The target is a nuclear transport factor 2 family protein from Alloalcanivorax.

Target sequence: MRDIRRWARLTAYCLLVALQPLLTGCETPPPEAALREAVAELESGLEGGDVGAVMDRLAADFRYRDLDRKAAGRRLVGVFLRYPKRQVSFLNVQVSLDPVTLREAEVTFNALVWGGRATLPEDADSFRVRSRWREAGGDWVLVDLEARGLSE

Starting nanobody, numbered sequentially along the chain: QLQLQESGPGLVKPSETLSLTCTVSGGSVRAILSIWGWIRQPPGKGLEWIGHIDSSGTTNYNPSLENRVTISVDTSKNQFSLKLSSVTAADTAVYYCARGYLITGSPYYFDYRGQGTLVTVSS

Here is the predicted structure of the unmutated complex.
């Protein structure tokens, strides 16, 4: 009985001490891995129609052409209402971090979007996307993008 | 490769209906982020946006023309069309079909257009 209590207390203490560095380290992942996760969350939010999740990934100063963050949000709501069943796939995701700061990046990818009456991949909208991202406090947000429709 | 080809009569009499068709190849009128539109350029003037349609059949028209314009899509032929009723000489222009995207900030922005077709309104 005495050895079991000591062993259980020592085991619990060793596990708590060993877990603290891992928990702290897990809250600050490497910049590229965190950015790829943010990009995947954007993709998932667009596919799921989660306006809140998408908007949370847009910088306060976000711009796309003549749209600011608020106007882009209104456009997303309109698209999600009109096309409630949609598929979104980001392909060939390439990340280029600013080598000095590691807090700014360019992410390029191909985006495929289909759904509704466009049930076949052949009917998808295809885009080449160049996006600029910024990091603050461990969160990556989209600052702006250029999207060019692909001609076959 | 995306290609857009306008077709229809080059001469229309006053008070009649101008009717044009755009045949889409290398893309699909069913694509849910695409919009399909018409623009025109009267002789010696700038481009004028006429309107567009998306895959759901939702249309947006230039307010100055909206009482005379109908844009429709035929998914089985991969085509979309323009009808402009009660034409006058002021409707003489080069007409272009065009492709844009639903999430652009400007309804006038098209990233691809056809070669254009001249339509003359004359007696």
């Amino acid at each position: 009985m005495r050895d079991i209590r000591r062993w259980a207390r020592l085991t619990a203490y060793c596990l708590l001490v060993a877990l603290q560095p891992l928990l702290t380290g897990c809250e600050t992942p490497p910049p590229e891995a965190a950015l790829r996760e943010a990009v995947a969350e954007l993709e998932s939010g667009l596919e799921g129609g989660d306006v809140g999740a998408v908007m949370d990934r847009l910088a306060a100063d976000f711009r796309y052409r003549d749209l600011d963050r608020k106007a882009a949000g209104r456009r997303l709501v309109g698209v999600f209402l009109r096309y409630p069943k949609r598929q979104v796939s980001f392909l060939n995701v390439q990340v280029s971090l600013d080598p000095v700061t590691l807090r700014e990046a360019e992410v390029t990818f191909n985006a495929l979007v289909w759904g509704g009456r466009a049930t076949l991949p052949e009917d998808a909208d295809s885009f080449r996307v160049r996006s600029r991202w910024r990091e603050a406090g461990g969160d990556w947000v989209l600052v702006d993008l250029e999207a060019r429709g692909l001609s076959e | 490769q995306l290609q857009l080809q306008e077709s229809g009569p080059g001469l229309v009499k006053p008070s009649e209906t101008l009717s044009l068709t755009c045949t889409v190849s290398g893309g699909s009128v069913r694509a849910i982020l695409s919009i399909w539109g018409w623009i025109r350029q009267p002789p010696g003037k700038g481009l004028e946006w006429i309107g567009h349609i998306d895959s759901s059949g939702t249309t947006n028209y230039n307010p100055s023309l909206e009482n005379r314009v109908t844009i429709s899509v035929d998914t089985s032929k991969n085509q979309f069309s323009l009808k402009l009723s009660s034409v006058t000489a002021a409707d003489t222009a080069v007409y272009y079909c065009a492709r844009g995207y639903l999430i652009t900030g400007s309804p006038y922005y098209f990233d691809y257009r056809g070669q254009g077709t001249l339509v003359t309104v004359s007696s």

The structures and binding effects described here may be plausible, but all are computed, not measured.

## Mutant 1: I32->Y

In the binder's CDR1, I32 rests against target Y83, V113, W114 and G115, and its backbone hydrogen-bonds to target D125. With tyrosine here, predicted binding is much weaker than for the starting design, which remains the incumbent (the best design so far). No reliable pose emerges, but the ring may be too bulky in this setting.

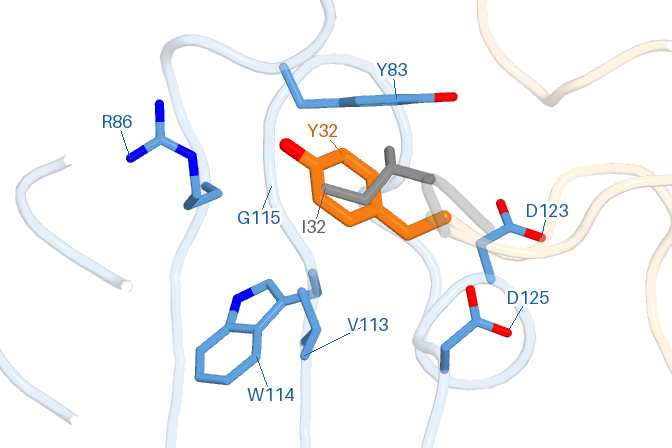
I32->Y near target Y83, V113, W114 and D125, with the old side chain gray, the new one orange and target residues blue. Here and below, any dashes link polar atoms that lie close in one sampled model; the text counts only contacts that most of the models share.

## Mutant 2: I32->L

Leucine offers the same patch, around target Y83 and V113, a side chain of equal size with its branch farther out. The mutant is a poorer predicted binder, and its placement is uncertain. This suggests that shape matters here as well as hydrophobicity.

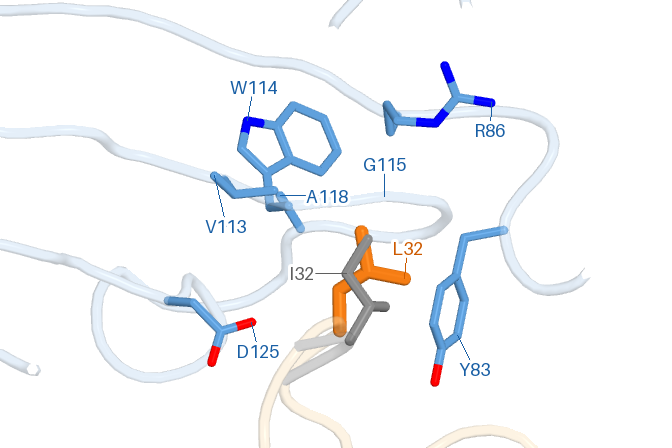
I32->L beside target Y83, V113, W114 and G115.

## Mutant 3: I32->Y/N60->K/G105->A

Tyrosine at the Y83 patch of the target now has two companions. Binder N60 in CDR2 has no lasting contact, while G105 in CDR3 hydrogen-bonds through its backbone to target R75. The combination is inferior by the score. Without a dependable pose, the loss cannot be traced to particular contacts.

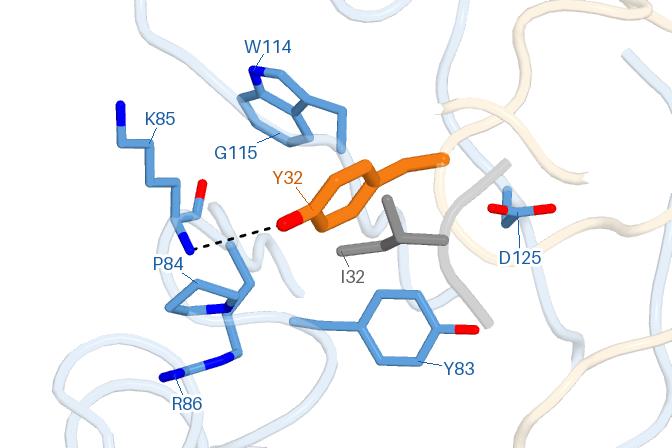
I32->Y among target Y83, P84, K85, R86 and W114.

## Mutant 4: S55->M

S55 in CDR2 hydrogen-bonds to target Y83. Methionine is predicted to destabilize the complex, and the binder finds no clear position. A likely cost is the exchange of a small hydroxyl-bearing side chain for a long, nonpolar one.

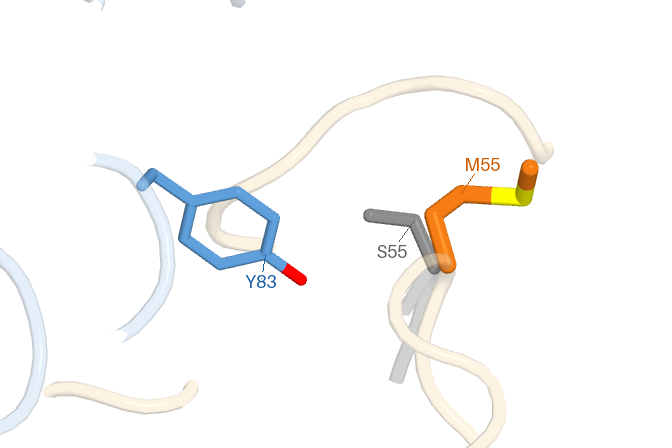
S55->M next to target Y83.

## Mutant 5: Y101->F/I103->E/Y109->W

In CDR3, Y101 lies against target F127 and G149, I103 grazes target Y64, L67, R75 and V79, and Y109 both leans on and hydrogen-bonds to target R65. Predicted binding is weaker, with no trustworthy pose. Removing the hydroxyls or placing a charge near nonpolar residues could each contribute.

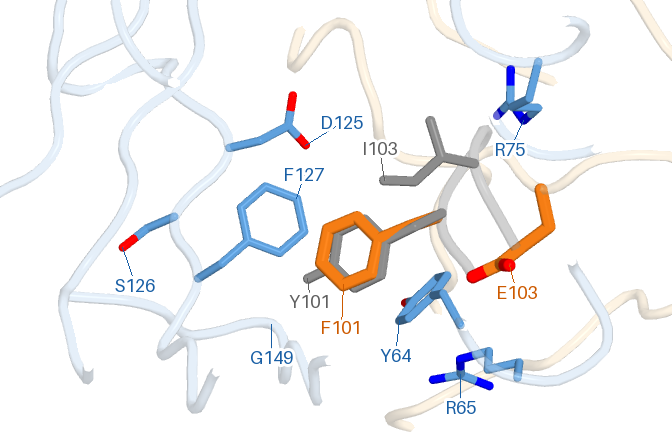
Y101->F and I103->E with target Y64, R65, R75, F127 and G149.

## Mutant 6: I32->F

Phenylalanine puts a plain aromatic ring where I32 meets target Y83, V113, W114 and G115. This is a much poorer predicted binder. Its geometry is unresolved, but the resemblance to mutant 1 suggests that the otherwise unchanged binder accommodates a ring here badly.

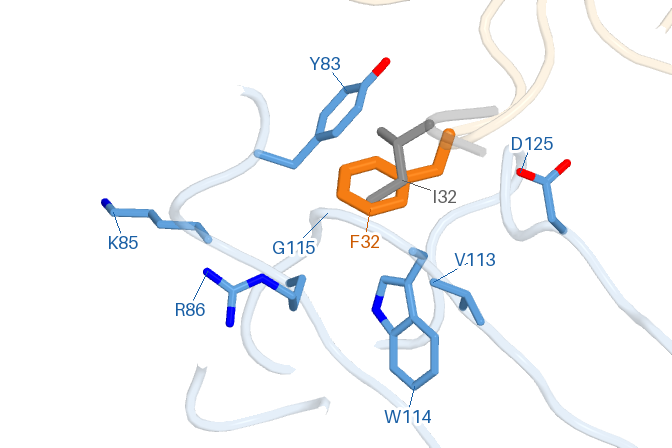
I32->F near target Y83, V113, W114 and G115.

## Mutant 7: G26->I/R30->D/Y109->Q

Binder G26 brushes target E152, R30 forms a salt bridge with target D123, and Y109 contacts target R65. Predicted binding is essentially unchanged, so the incumbent stays.

D30 now pairs with target R117 and touches A118 beside it. Q109 keeps a hydrogen bond to target R65 without the packing, I26 has no stable partner, and binder S28 loses its hydrogen bond to target D123. Since the target offers both charges near position 30, one salt bridge may simply replace another.

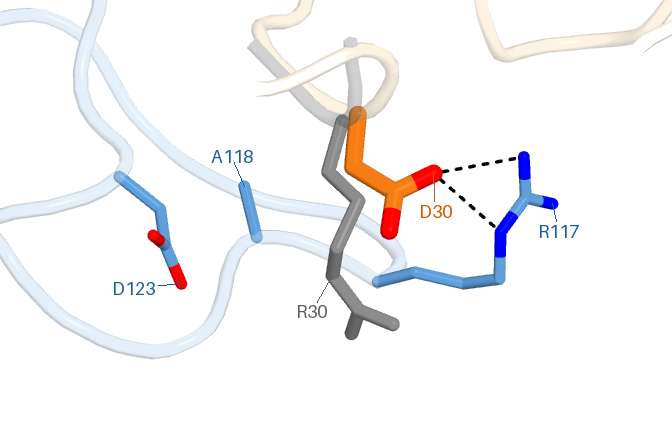
R30->D with target R117, A118 and D123.

## Mutant 8: I32->Y/T104->L/G105->A

I32 sits against target Y83 and V113 through G115, while binder T104 and G105 both make backbone hydrogen bonds to target R75. Predicted binding is much stronger, and all three mutations pass into the new incumbent.

Y32 spreads over target Y83, K85, R86 and W114 through G116, hydrogen-bonding to the K85 backbone and keeping the bond to D125. L104 nestles against target F127, A147 and R148, with its backbone now bonded to target Y64 and R65. A105 makes only glancing contact. Binder L33, Y101 and L102 gain packing, while S55 and S56 lose contacts.

Mutant 3 also contained Y32 and A105, so L104 plausibly anchors an arrangement that suits the tyrosine. That mutant carried N60->K too, however, so the comparison does not isolate the leucine.

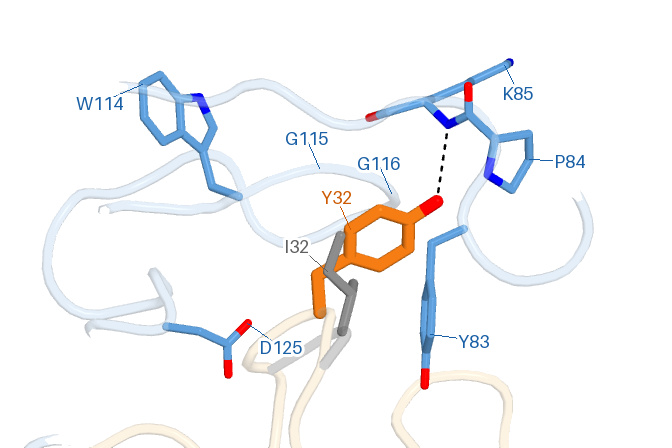
I32->Y with target Y83, K85, W114, G115, G116 and D125.

## Mutant 9: Y32->F

This mutation removes only the hydroxyl of Y32, the residue that hydrogen-bonds to the target's K85 backbone. The result is inferior to the new incumbent by the score. F32 occupies much the same patch and adds a backbone bond to target D123, but the K85 bond disappears, as does binder Q1's packing against target E152. The hydroxyl probably helps secure the ring.

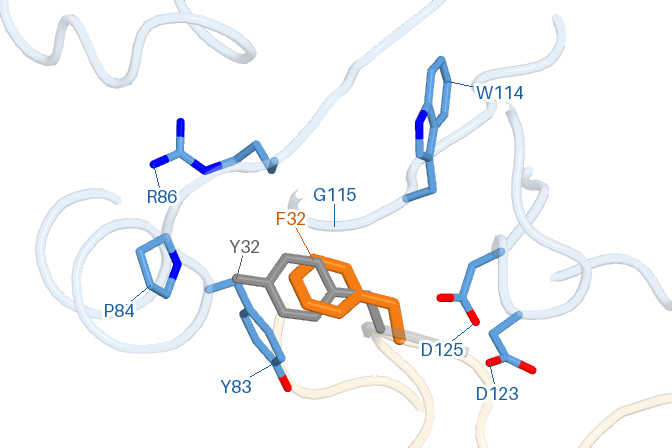
Y32->F near target Y83, P84, R86, W114 and D123.

## Mutant 10: R30->Y/S34->T/Y112->W

Binder R30 pairs with target D123 and also contacts target R117. S34 hydrogen-bonds to target D125 through both backbone and side chain, and Y112 rests on target S151. Together the mutations are predicted to destabilize the complex severely. No pose is reliable, so the loss of the salt bridge and crowding at positions 34 or 112 are only candidate explanations.

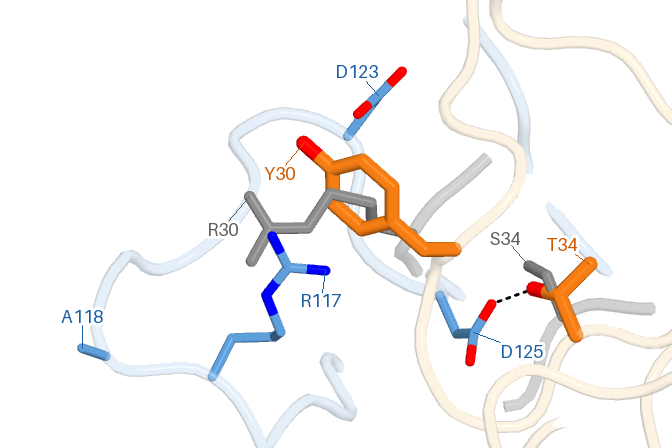
R30->Y and S34->T beside target R117, A118, D123 and D125.

## Mutant 11: A31->K

The small A31 in CDR1 only skims target D123, A124 and D125. Lysine makes a far poorer predicted binder.

K31 gains a salt bridge to target E152, a hydrogen bond to the target's A124 backbone and packing against D123. Meanwhile, binder Q1 and S28 lose their packing, and Y32 loses its bond to target K85. The new contacts seem to come at the expense of more useful ones.

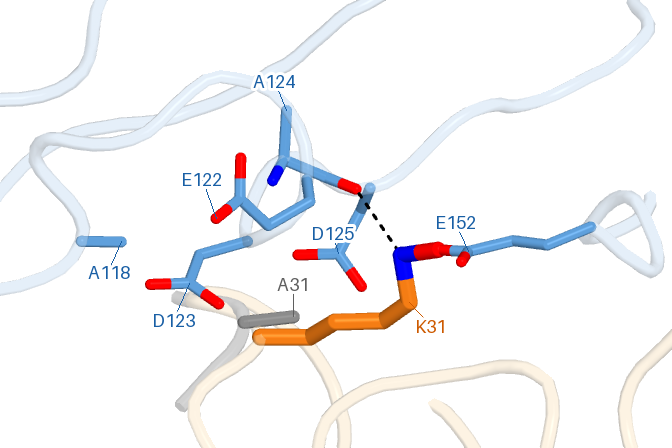
A31->K among target D123, A124, D125 and E152.

## Mutant 12: T58->E/R99->L/S106->Y

Binder T58 has no persistent partner, R99 hydrogen-bonds to the backbone of target L150, and S106 hydrogen-bonds to target R65. Predicted binding is far weaker.

The binder shifts, and although E58 forms a salt bridge with target R82, L99 loses steady contact and Y106 merely grazes target L67 and R75. Binder Y101 stops packing against target D125, and D111 loses its bond to the target's G149 backbone. Broken CDR3 hydrogen bonds may explain the decline, though no single mutation can be blamed.

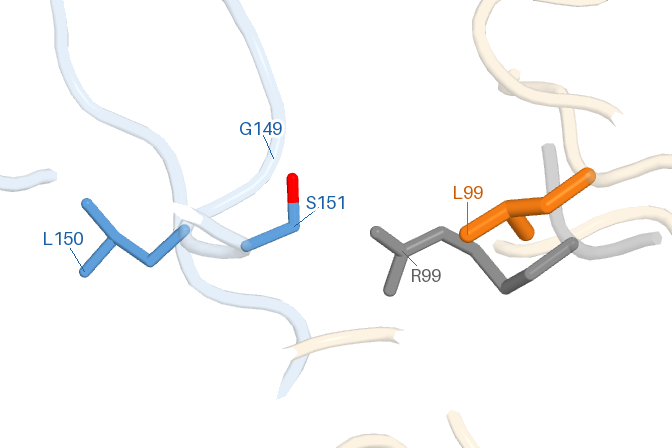
R99->L next to target G149, L150 and S151.

## Mutant 13: Y32->I/I103->F/A105->G

Two reversions accompany a change at I103, which lies against target V79 and Y83. Y32 covers the patch around target K85, and A105 lightly meets target Y64, R65 and R75. The mutant is markedly inferior by the score.

I32 covers less surface, F103 contacts target R75 instead of V79 and Y83, and G105 regains its backbone bond to R75. Binder Q1, L33 and L102 each lose some packing. L104 is still present, so any benefit from it apparently depends on the residues around it.

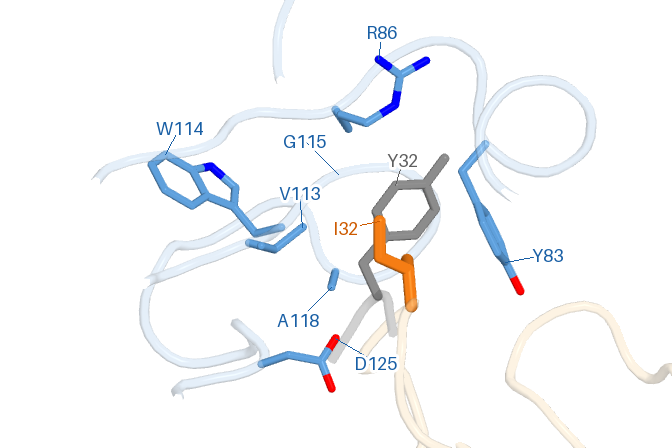
Y32->I with target Y83, V113, W114 and D125.

## Mutant 14: Y108->D

Y108 in CDR3 has no sustained contact with the target. Aspartate here is predicted to stabilize the complex, and this mutant becomes the incumbent. D108 makes no steady contact either, though binder L102 gains a backbone hydrogen bond to target R75. Direct contacts do not explain the gain, which might reflect loop shape or longer-range attraction to the target's arginines.

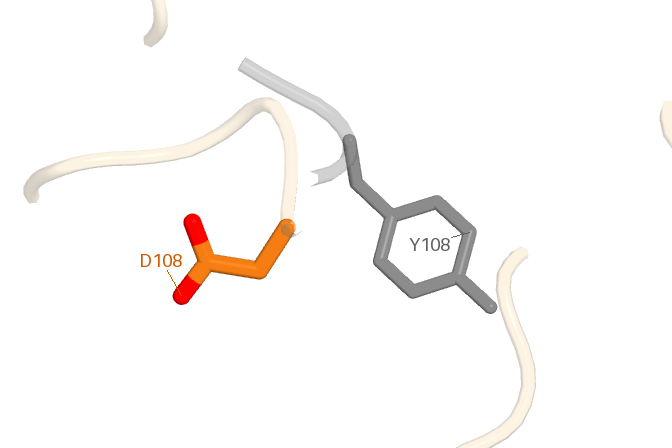
Y108->D, with no target residue close enough to draw.

## Mutant 15: A31->I/P107->N/D111->S

Binder A31 brushes target A118, D123 and D125, P107 has no regular partner, and D111 just reaches target G149. This combination is a much poorer predicted binder.

I31 presses against target D125, N107 stays unengaged, and S111 skims target E152. Binder Y32 and S55 gain contacts, but L2 loses its hold on target S151 and S28 its packing against target D123. As in mutant 11, bulk at position 31 may disturb other contacts, although removing the proline could also loosen CDR3.

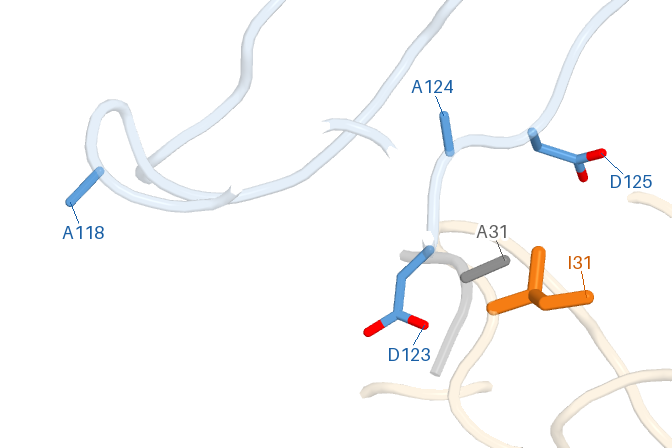
A31->I near target A118, D123, A124 and D125.

## Mutant 16: S34->Y

S34 grips target D125 with backbone and side-chain hydrogen bonds. With tyrosine, predicted binding is much weaker, and no convincing pose is found. The ring probably crowds the site and holds its hydroxyl too far out to replace serine's.

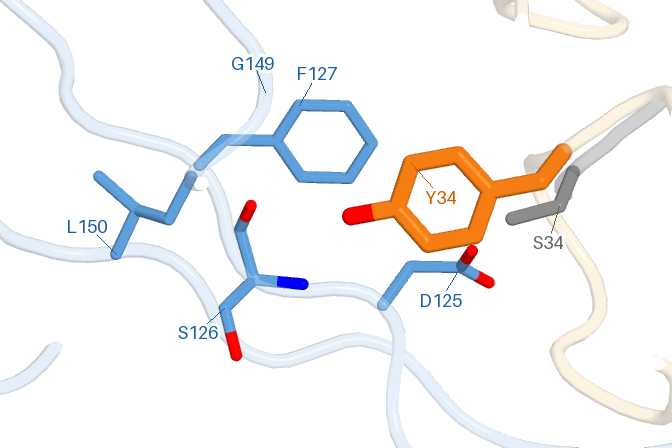
S34->Y laid onto the incumbent's pose, with target D125, S126, F127, G149 and L150.

## What the predictions favor

The best design is mutant 14, which carries I32->Y/T104->L/G105->A/Y108->D. It is a far better predicted binder than the starting nanobody, with an interface modelled at moderate confidence.

Final sequence: QLQLQESGPGLVKPSETLSLTCTVSGGSVRAYLSIWGWIRQPPGKGLEWIGHIDSSGTTNYNPSLENRVTISVDTSKNQFSLKLSSVTAADTAVYYCARGYLILASPDYFDYRGQGTLVTVSS

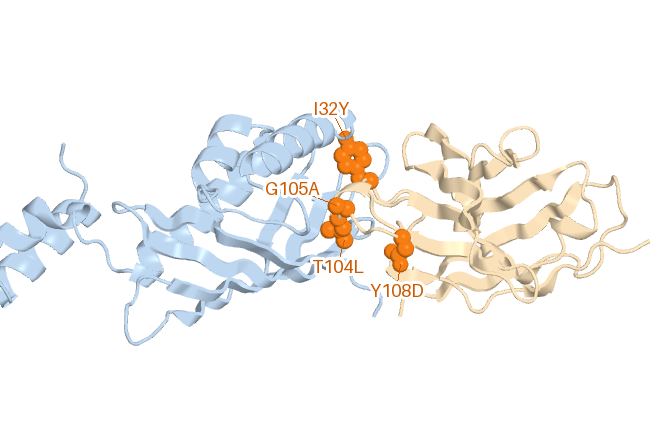
The final complex, with the target pale blue, the binder pale orange and side chains that differ from the start as orange spheres.

In CDR1, the predictions favor keeping the backbone of residues 32 to 34 bonded to target D125, with a small residue at 31, a hydrophobic L33 and serine at 34. Tyrosine at 32 adds broad packing and a hydrogen bond to the target backbone, at P84 in the final model. It is favored only alongside L104 and A105, and is strongly disfavored alone. R30 pairs with target D123, though aspartate is tolerated there in one combination.

In CDR3, the favored design sets Y101, I103 and L104 against target F127, with I103 also reaching target V79 and Y83, so aromatic or aliphatic side chains suit these positions. Backbone hydrogen bonds tie the loop to target Y64, R65 and R75, R99 bonds to the target's L150 backbone, and aspartate is preferred to tyrosine at 108. Elsewhere, binder D54 pairs with target R82, while Q1, L2 and Y112 hold the target's C-terminal end.

The predictions argue against bulk at 31 or 34, methionine at 55, and combinations that replace I103 or R99. They also discourage gaining a salt bridge at the cost of established packing and hydrogen bonds.